# Editing a helical minibinder against a MarR family protein

The target was a bacterial protein of the MarR family, whose members typically regulate transcription.

Target sequence: MSVGKPRAPDPNAPTSHRWTFLTNHAHVLIQLKLEPGLVLREVADRVGITERAVQRIVQELEDEGFLERKRVGRRNQYRVMVDRHLRHPIEAHCEVGDLLKLVARKPAGPQSTP

Starting binder, 78 residues: SYEEIIEELVKLSDEELEAFMRRLYRAMERRAREMAREGVSPEEVRRFKIRVHAAMALMYLEIMERRAAARAAKAEGS

Here is the predicted structure of the unmutated complex.
């Protein structure tokens, strides 16, 4: 184990570089969507940030309605709110949907090659 | 529509999907700077960014799920 982190290194797809295009908020949300019962320390280890930073991110995501937590026994269970906040904003003229439409309409790269 | 966007993104390579996500991130940053210059509060700008980050994550997960389903269907039905 050449690194002290919980993820295994991959020379073809280094985990830290692969997650660079996804922000810490996105990483946290992905982890909790895939494994709703994770403890936040485990999320912190996977994302590569402090547990305090994860707690702050989770609070922010909850405040914006993308995440809910419910205590089930000794653990929290997280629910990621997909249908209300992603699909609805795109169809309801929200600024997030406008950004997505703008970026998606950008032409495919070079079209001038033979 | 959201569905049409996802259908196109599912067809991209990993590198092309990363490029799309980086373009989305840069567009978000440009818009955030515009909002700040227009006098939008830092809290509202932060909330906008959080919404874009969440959209990136959820789109990524949706794309991965559809790619996995397409591979499974192709293996059985093709």
């Amino acid at each position: 184990m050449s690194v002290g982190k919980p993820r295994a290194p991959d020379p073809n797809a280094p985990t830290s570089h692969r997650w660079t295009f996804l922000t810490n908020h996105a990483h946290v949300l992905i982890q909790l969507k895939l494994e709703p019962g994770l403890v936040l320390r485990e999320v912190a280890d996977r994302v590569g940030i402090t547990e305090r930073a994860v707690q702050r991110i989770v609070q922010e995501l909850e405040d914006e309605g993308f995440l809910e937590r419910k205590r089930v026994g000794r653990r929290n269970q997280y629910r990621v709110m997909v249908d209300r906040h992603l699909r609805h904003p795109i169809e309801a003229h929200c600024e997030v949907g406008d950004l997505l439409k703008l970026v998606a309409r950008k032409p495919a790269g070079p079209q001038s090659t033979p | 529509s959201y569905e049409e966007i996802i259908e196109e993104l599912v067809k991209l390579s990993d590198e092309e999907l990363e490029a799309f996500m980086r373009r989305l991130y840069r567009a978000m940053e440009r818009r955030a700077r515009e909002m700040a210059r227009e006098g939008v509060s830092p809290e509202e700008v932060r909330r906008f960014k959080i919404r874009v980050h969440a959209a990136m994550a959820l789109m990524y997960l949706e794309i991965m799920e559809r790619r996995a389903a397409a591979r499974a269907a192709k293996a059985e039905g093709s």

The site combined hydrophobic patches (Phe21, Leu29, Ile30, Phe66, Leu99, Leu100, Val103) with charged residues (Glu60, Glu64, Arg87, Glu95). None of these binders was made or assayed; all structures and outcomes are computational predictions. Each trial edited the best binder so far, called the parent.

## Trial 1: valine in place of Leu24, tyrosine in place of Arg51

Leu24, in binder helix 2, packed against target Leu99, Leu100 and Val103. Arg51, in helix 3, formed a salt bridge with target Glu64 and touched Phe66. The edits were predicted to destabilize the complex severely, leaving no reliable pose. Losing the charge pair may have contributed.

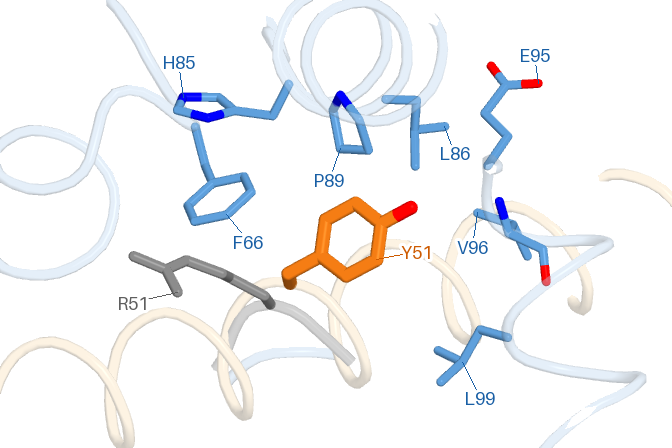
Tyrosine in place of Arg51 near target Phe66, Glu95 and Val96, with the old side chain gray, the new orange and target residues blue. The close-ups each come from a single predicted structure, whose polar contacts are dashed; the text goes by what most predictions agree on, which may be fewer bonds.

## Trial 2: aspartate in place of His53, serine in place of Ala57

In helix 3, His53 hydrogen-bonded to target Thr23, while Ala57 touched target Ala26, Leu29 and Ile30. Strong destabilization was predicted, with no dependable pose. Burying a carboxylate or hydroxyl here may have been costly.

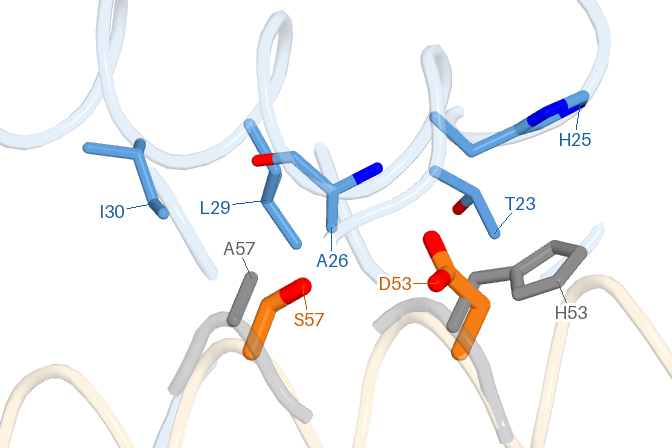
Aspartate in place of His53 and serine in place of Ala57, overlaid on the parent's pose near target Thr23, Ala26 and Ile30.

## Trial 3: asparagine in place of Asp14, phenylalanine in place of Tyr60, serine in place of Lys74

Asp14 (helix 2) and Lys74 (helix 3) had no steady contacts; Tyr60 (helix 3) grazed target Arg18, Phe21 and Ile30. This set was predicted to stabilize the complex and became the parent. Phe60 packed against target Pro14, Trp19, Phe21 and Ile30, Asn14 reached Trp19, and Ser74 stayed free. Binder Arg22 gained a hydrogen bond to target Thr20. A ring without a hydroxyl plausibly suited this hydrophobic patch, though its effect was not isolated.

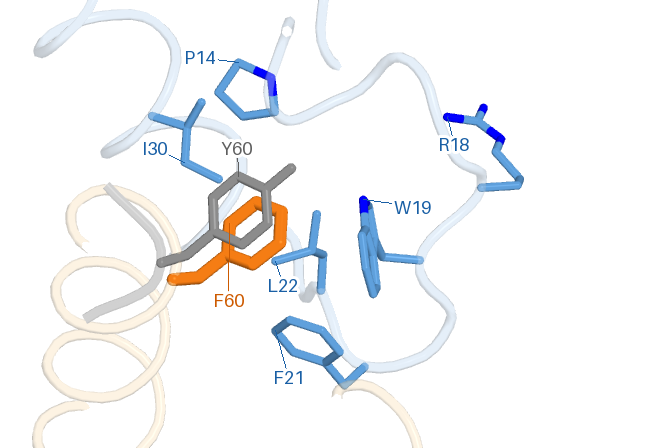
Phenylalanine in place of Tyr60 among target Pro14, Trp19, Phe21 and Ile30.

## Trial 4: serine in place of His53, glycine in place of Ala57

His53 still bonded to target Thr23, and Ala57 rested on target Ala26. The complex was predicted to gain stability, so both edits were kept. Ser53 preserved the hydrogen bond and Gly57 brushed target Ala26 and Ile30, although several contacts with target Trp19 disappeared. Smaller residues may have let helix 3 sit closer.

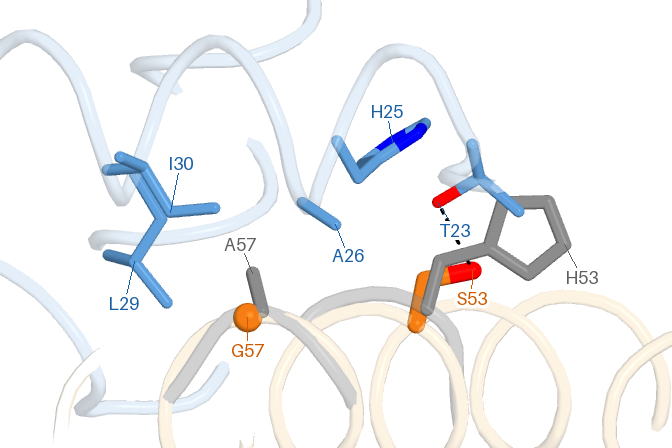
Serine in place of His53 and glycine in place of Ala57 beside target Thr23, Ala26 and Ile30.

## Trial 5: lysine in place of Ile50, tyrosine in place of Arg51

Ile50, in helix 3, packed against target His25, Glu60 and Glu64; Arg51 now paired with both Glu64 and Glu95. The prediction was severe destabilization, without a credible pose. Lysine apparently could not make up for the lost packing or salt bridges.

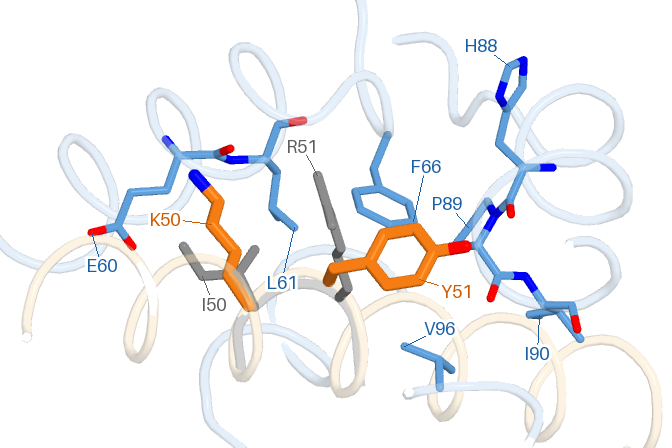
Lysine in place of Ile50 and tyrosine in place of Arg51, overlaid on the parent's pose near target Glu60 and Phe66.

## Trial 6: alanine in place of Leu24, proline in place of Arg46, isoleucine in place of Glu65

Leu24 met target Leu99, Leu100 and Val103. In helix 3, Arg46 grazed target Glu60 and Glu65 grazed target Lys33. Together the edits were predicted to destabilize the complex greatly, and no pose was trustworthy. Proline may have disrupted the helix, or alanine left a cavity.

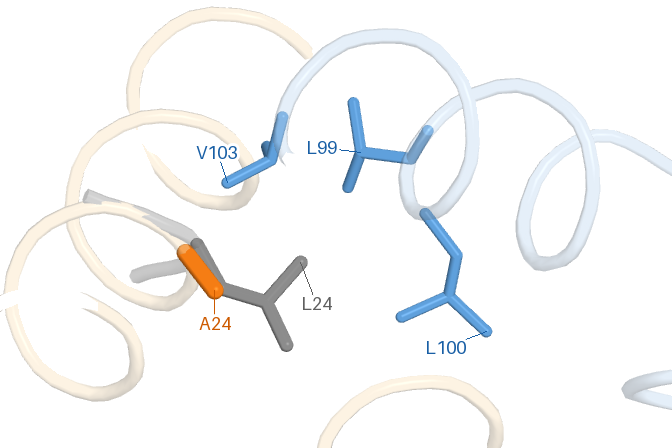
Alanine in place of Leu24, overlaid on the parent's pose beside target Leu99, Leu100 and Val103.

## Trial 7: leucine in place of Arg22, tyrosine in place of Arg47

Arg22 (helix 2) bonded to target Thr20 and touched Phe21; Arg47 (helix 3) paired with target Glu64. Predicted stability fell sharply, and the pose became uncertain. The loss of either polar interaction could have been responsible.

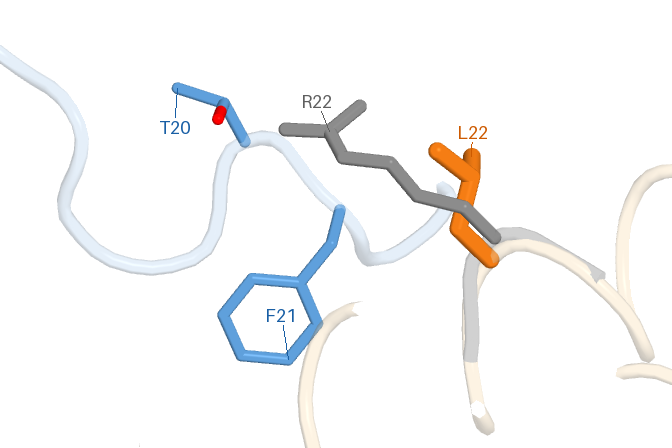
Leucine in place of Arg22, overlaid on the parent's pose near target Thr20 and Phe21.

## Trial 8: leucine in place of Ser53, serine in place of Leu61

Ser53 bonded to target Thr23, and Leu61, further along helix 3, lay against target Ile30, Lys33 and Leu34. This pair was predicted to be strongly destabilizing and gave no reliable pose. Crowding at 53 and lost hydrophobic cover at 61 were both plausible causes.

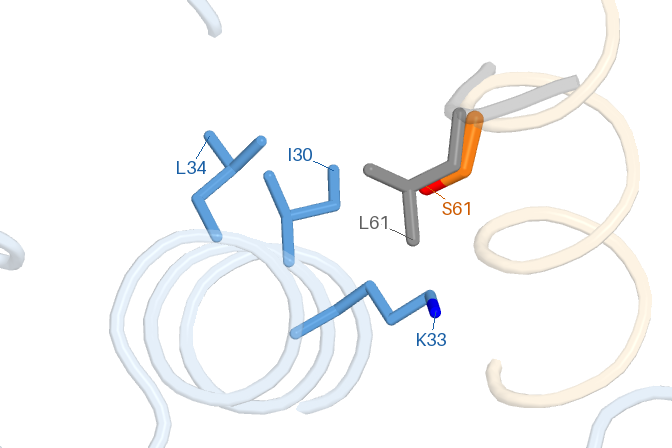
Serine in place of Leu61, overlaid on the parent's pose near target Ile30, Lys33 and Leu34.

## Trial 9: phenylalanine in place of Met21, glutamine in place of Tyr25, leucine in place of Met64

In helix 2, Met21 touched target Phe21 and Tyr25 touched target Thr23; Met64 (helix 3) had no steady partner. Predicted stability was essentially unchanged, and the parent stayed. The new phenylalanine reached target Phe21 and Leu22, Gln25 bonded to the backbone of target Phe21, and Leu64 remained free. The added contacts brought no evident benefit.

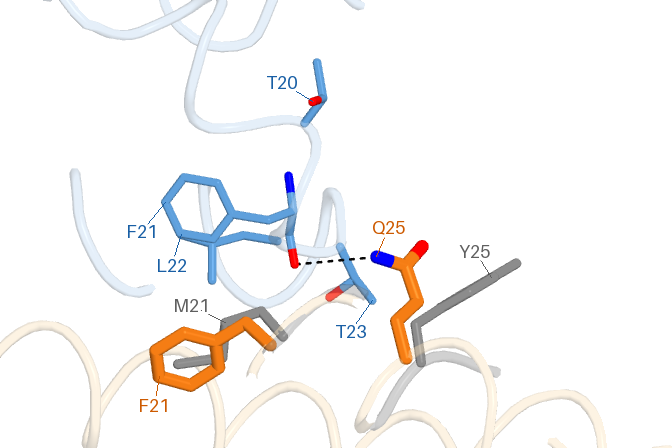
Phenylalanine in place of Met21 and glutamine in place of Tyr25 beside target Phe21, Leu22 and Thr23.

## Trial 10: isoleucine in place of Glu18, tyrosine in place of Ser53, isoleucine in place of Ala54

Glu18 (helix 2) touched target Phe21, Ser53 bonded to target Thr23, and Ala54 (helix 3) met target Phe66. A large destabilization was predicted, with no convincing pose. The bulk at 53 and 54 probably held helix 3 off the target.

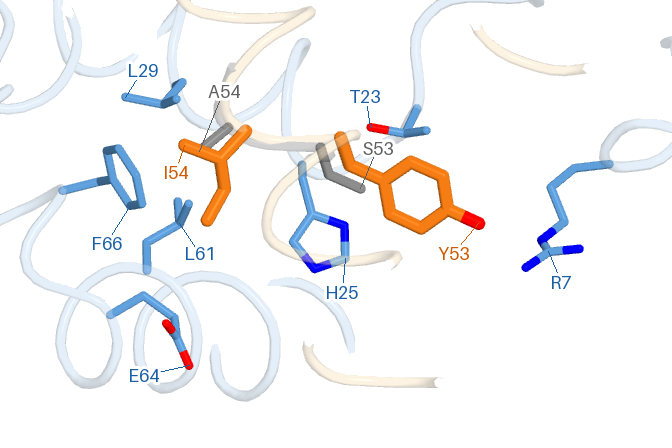
Tyrosine in place of Ser53 and isoleucine in place of Ala54 near target Thr23, His25 and Phe66.

## Trial 11: tryptophan in place of Tyr2, methionine in place of Arg46, leucine in place of Ile50

Tyr2, in helix 1, packed against target Leu86 and Ile90. Arg46 grazed target Glu60, and Ile50 met target His25, Glu60 and Glu64. These edits were predicted to destabilize the complex substantially. The binder shifted, none of the new residues held a contact, and binder Leu58 left target Leu29 and Phe66. The contacts did not reveal which edit drove the shift.

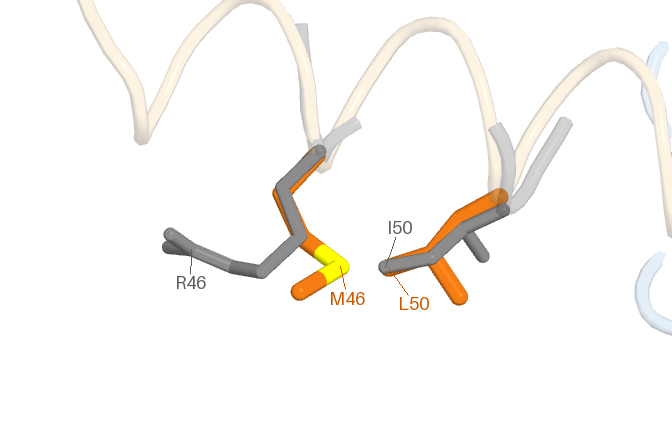
Leucine in place of Ile50 and methionine in place of Arg46, with the parent overlaid on the new pose and no target residue near enough to draw.

## Trial 12: serine in place of Ile5, isoleucine in place of Phe20, valine in place of Leu24

Ile5 (helix 1) touched target Ala104, Phe20 (helix 2) touched target Val103 and Ala104, and Leu24 met target Leu99, Leu100 and Val103. The edits were predicted to leave stability about level and were not kept. Ser5 lost contact, Ile20 retained only target Val103, and Val24 only target Leu99. This patch seemed forgiving, which cast suspicion on Tyr51 in trial 1.

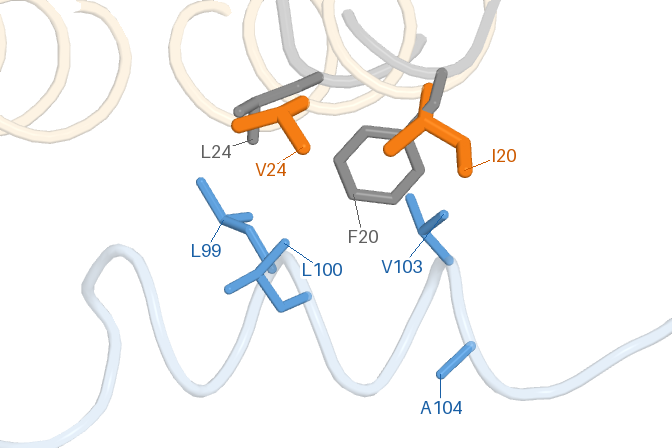
Isoleucine in place of Phe20 and valine in place of Leu24 facing target Leu99, Leu100, Val103 and Ala104.

## Trial 13: glutamine in place of Met21, glutamate in place of Arg22, arginine in place of Met56

Met21 and Arg22 touched target Phe21, with Arg22 also bonding to target Thr20. Met56, in helix 3, met target Leu22. The complex was predicted to lose much of its stability, and no pose was dependable. Polar replacements for the methionines probably suited this hydrophobic loop poorly, though the charge reversal could also have mattered.

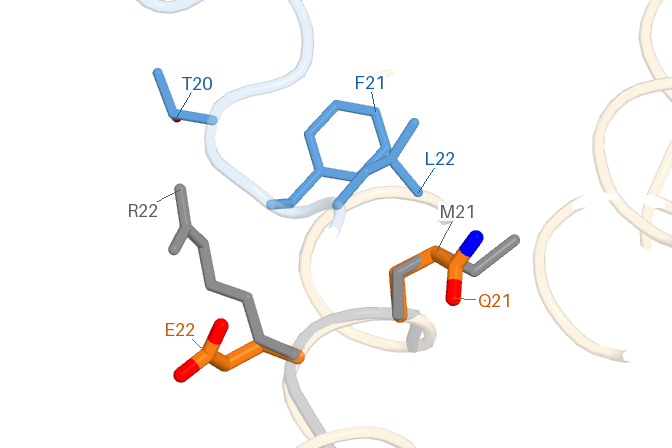
Glutamine in place of Met21 and glutamate in place of Arg22, overlaid on the parent's pose near target Thr20, Phe21 and Leu22.

## Trial 14: aspartate in place of Tyr25, tyrosine in place of Phe48, glycine in place of Ser53

Tyr25 touched target Thr23, to which Ser53 bonded, and Phe48 (helix 3) rested on target Glu95. Stabilization was predicted, and this variant became the parent. Asp25 made no steady contact, Tyr48 stayed on Glu95, and Gly53 skimmed target Thr23 and Ala26. Binder Tyr2 and Phe20 gained target Leu100, and Asn14 bonded to target Asn12. Room at 53 may have mattered more than the hydrogen bond.

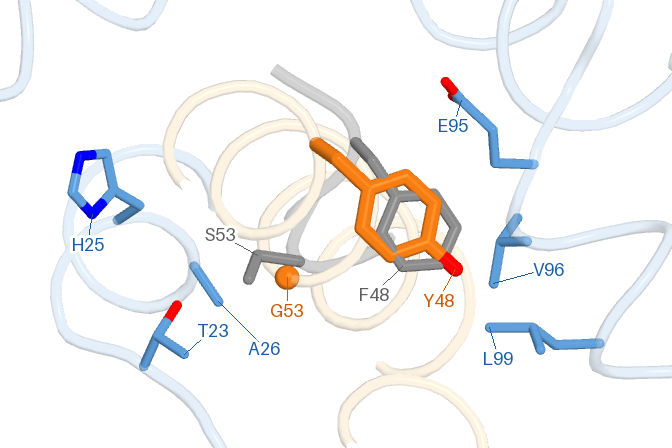
Glycine in place of Ser53 and tyrosine in place of Phe48 near target Thr23, Ala26 and Glu95.

## Trial 15: valine in place of Ile50, arginine in place of Ala54, valine in place of Ala55

Ile50 met target His25 and Glu60. Both helix 3 alanines touched target Phe66, and Ala55 also touched target Val96. The set was predicted to destabilize the complex heavily, leaving the pose unresolved. Space around Phe66 was probably too tight for larger side chains.

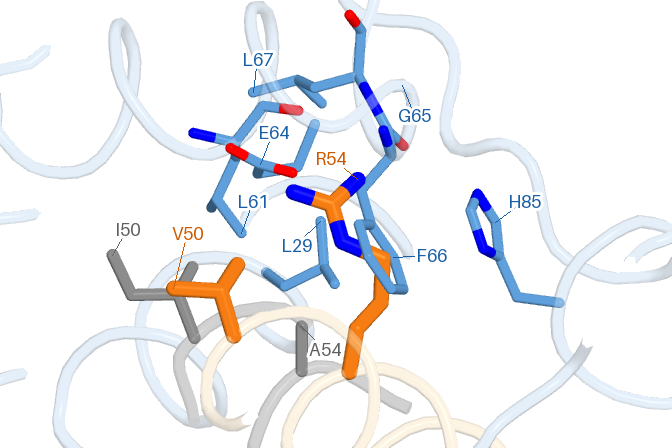
Valine in place of Ile50 and arginine in place of Ala54, overlaid on the parent's pose near target Leu29, Glu64 and Phe66.

## Trial 16: aspartate in place of Asn14, leucine in place of Gly53

Asn14 bonded to target Asn12 and touched Trp19; Gly53 skimmed target Thr23 and Ala26. A steep drop in stability was predicted. Asp14 lost both contacts, while Leu53 packed against target Thr23 and His25. The binder's Arg22 lost its bond to target Thr20, and its Arg51 lost target Glu95. Leucine may have acted as a wedge, though the edits were not separated.

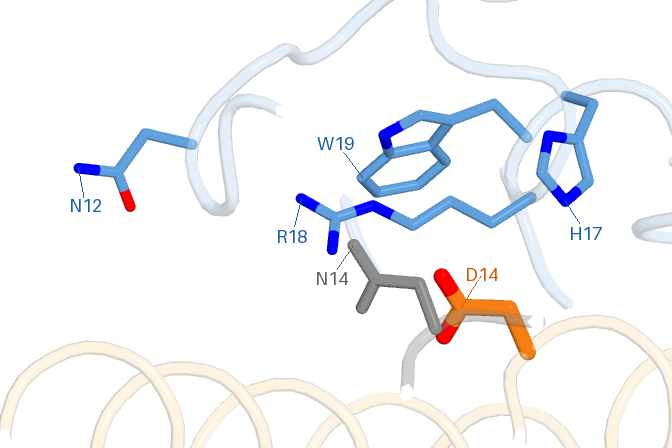
Aspartate in place of Asn14 near target Asn12 and Trp19.

## Trial 17: threonine in place of Ile50, leucine in place of Gly57

Ile50 packed against target His25 and Glu60, and Gly57 lay lightly against target Leu22, Ala26 and Ile30. The edits were predicted to be highly destabilizing, with no reliable pose. Leucine likely overfilled the space at 57, and threonine may have weakened the packing at 50.

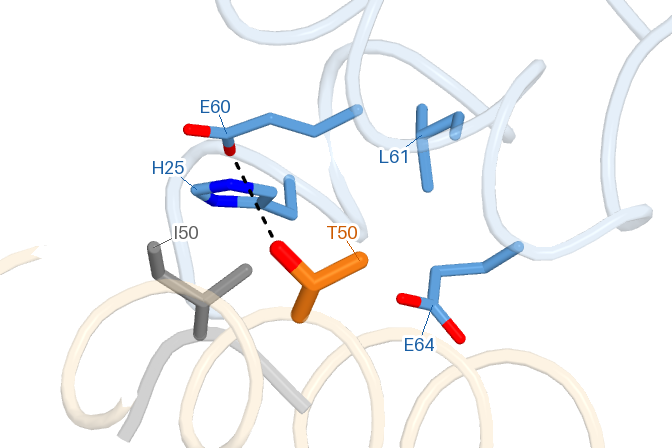
Threonine in place of Ile50, near target His25, Glu60 and Glu64.

## The best design

The trial 14 variant was best overall, with a confidently modelled interface and far greater predicted stability than the start. It carried Asn14, Asp25, Tyr48, Gly53, Gly57, Phe60 and Ser74.

Final sequence: SYEEIIEELVKLSNEELEAFMRRLDRAMERRAREMAREGVSPEEVRRYKIRVGAAMGLMFLEIMERRAAARAASAEGS

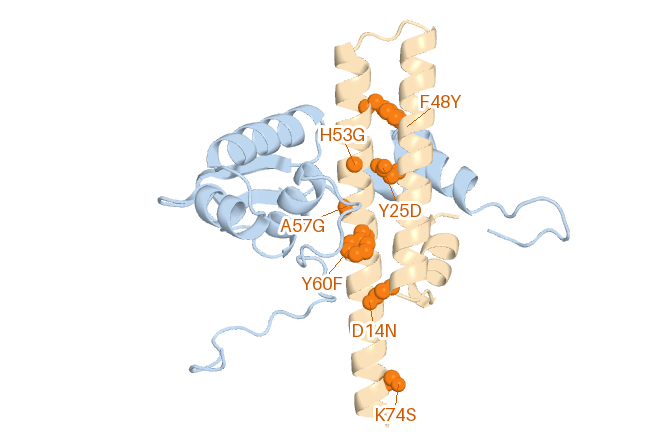
The final complex, with the target pale blue, the binder pale orange and side chains differing from the start as orange spheres.

## What this target wants from a binder

Because edits came in groups, the preferences at single positions are inferences. The predictions favored a helix 3 with a low-profile face: glycine at 53 and 57, near target Thr23 and Ala26, and alanine at 54 and 55, against target Phe66. Around that face they favored hydrophobic binder residues: Ile50 on target His25, Leu58 on target Leu29 and Phe66, Phe60 on target Pro14, Trp19 and Phe21, and Leu61 on target Ile30 and Leu34.

Binder arginines supplied the main polar links, with 47 and 51 pairing with target Glu64, 51 also with Glu95, and 22 bonding to Thr20. Binder positions 20 and 24 covered the target's Leu99 to Ala104 patch but tolerated smaller hydrophobic residues.

The predictions disfavored variants that put bulky residues at 53, 54 or 57, replaced Ile50, or removed those arginines.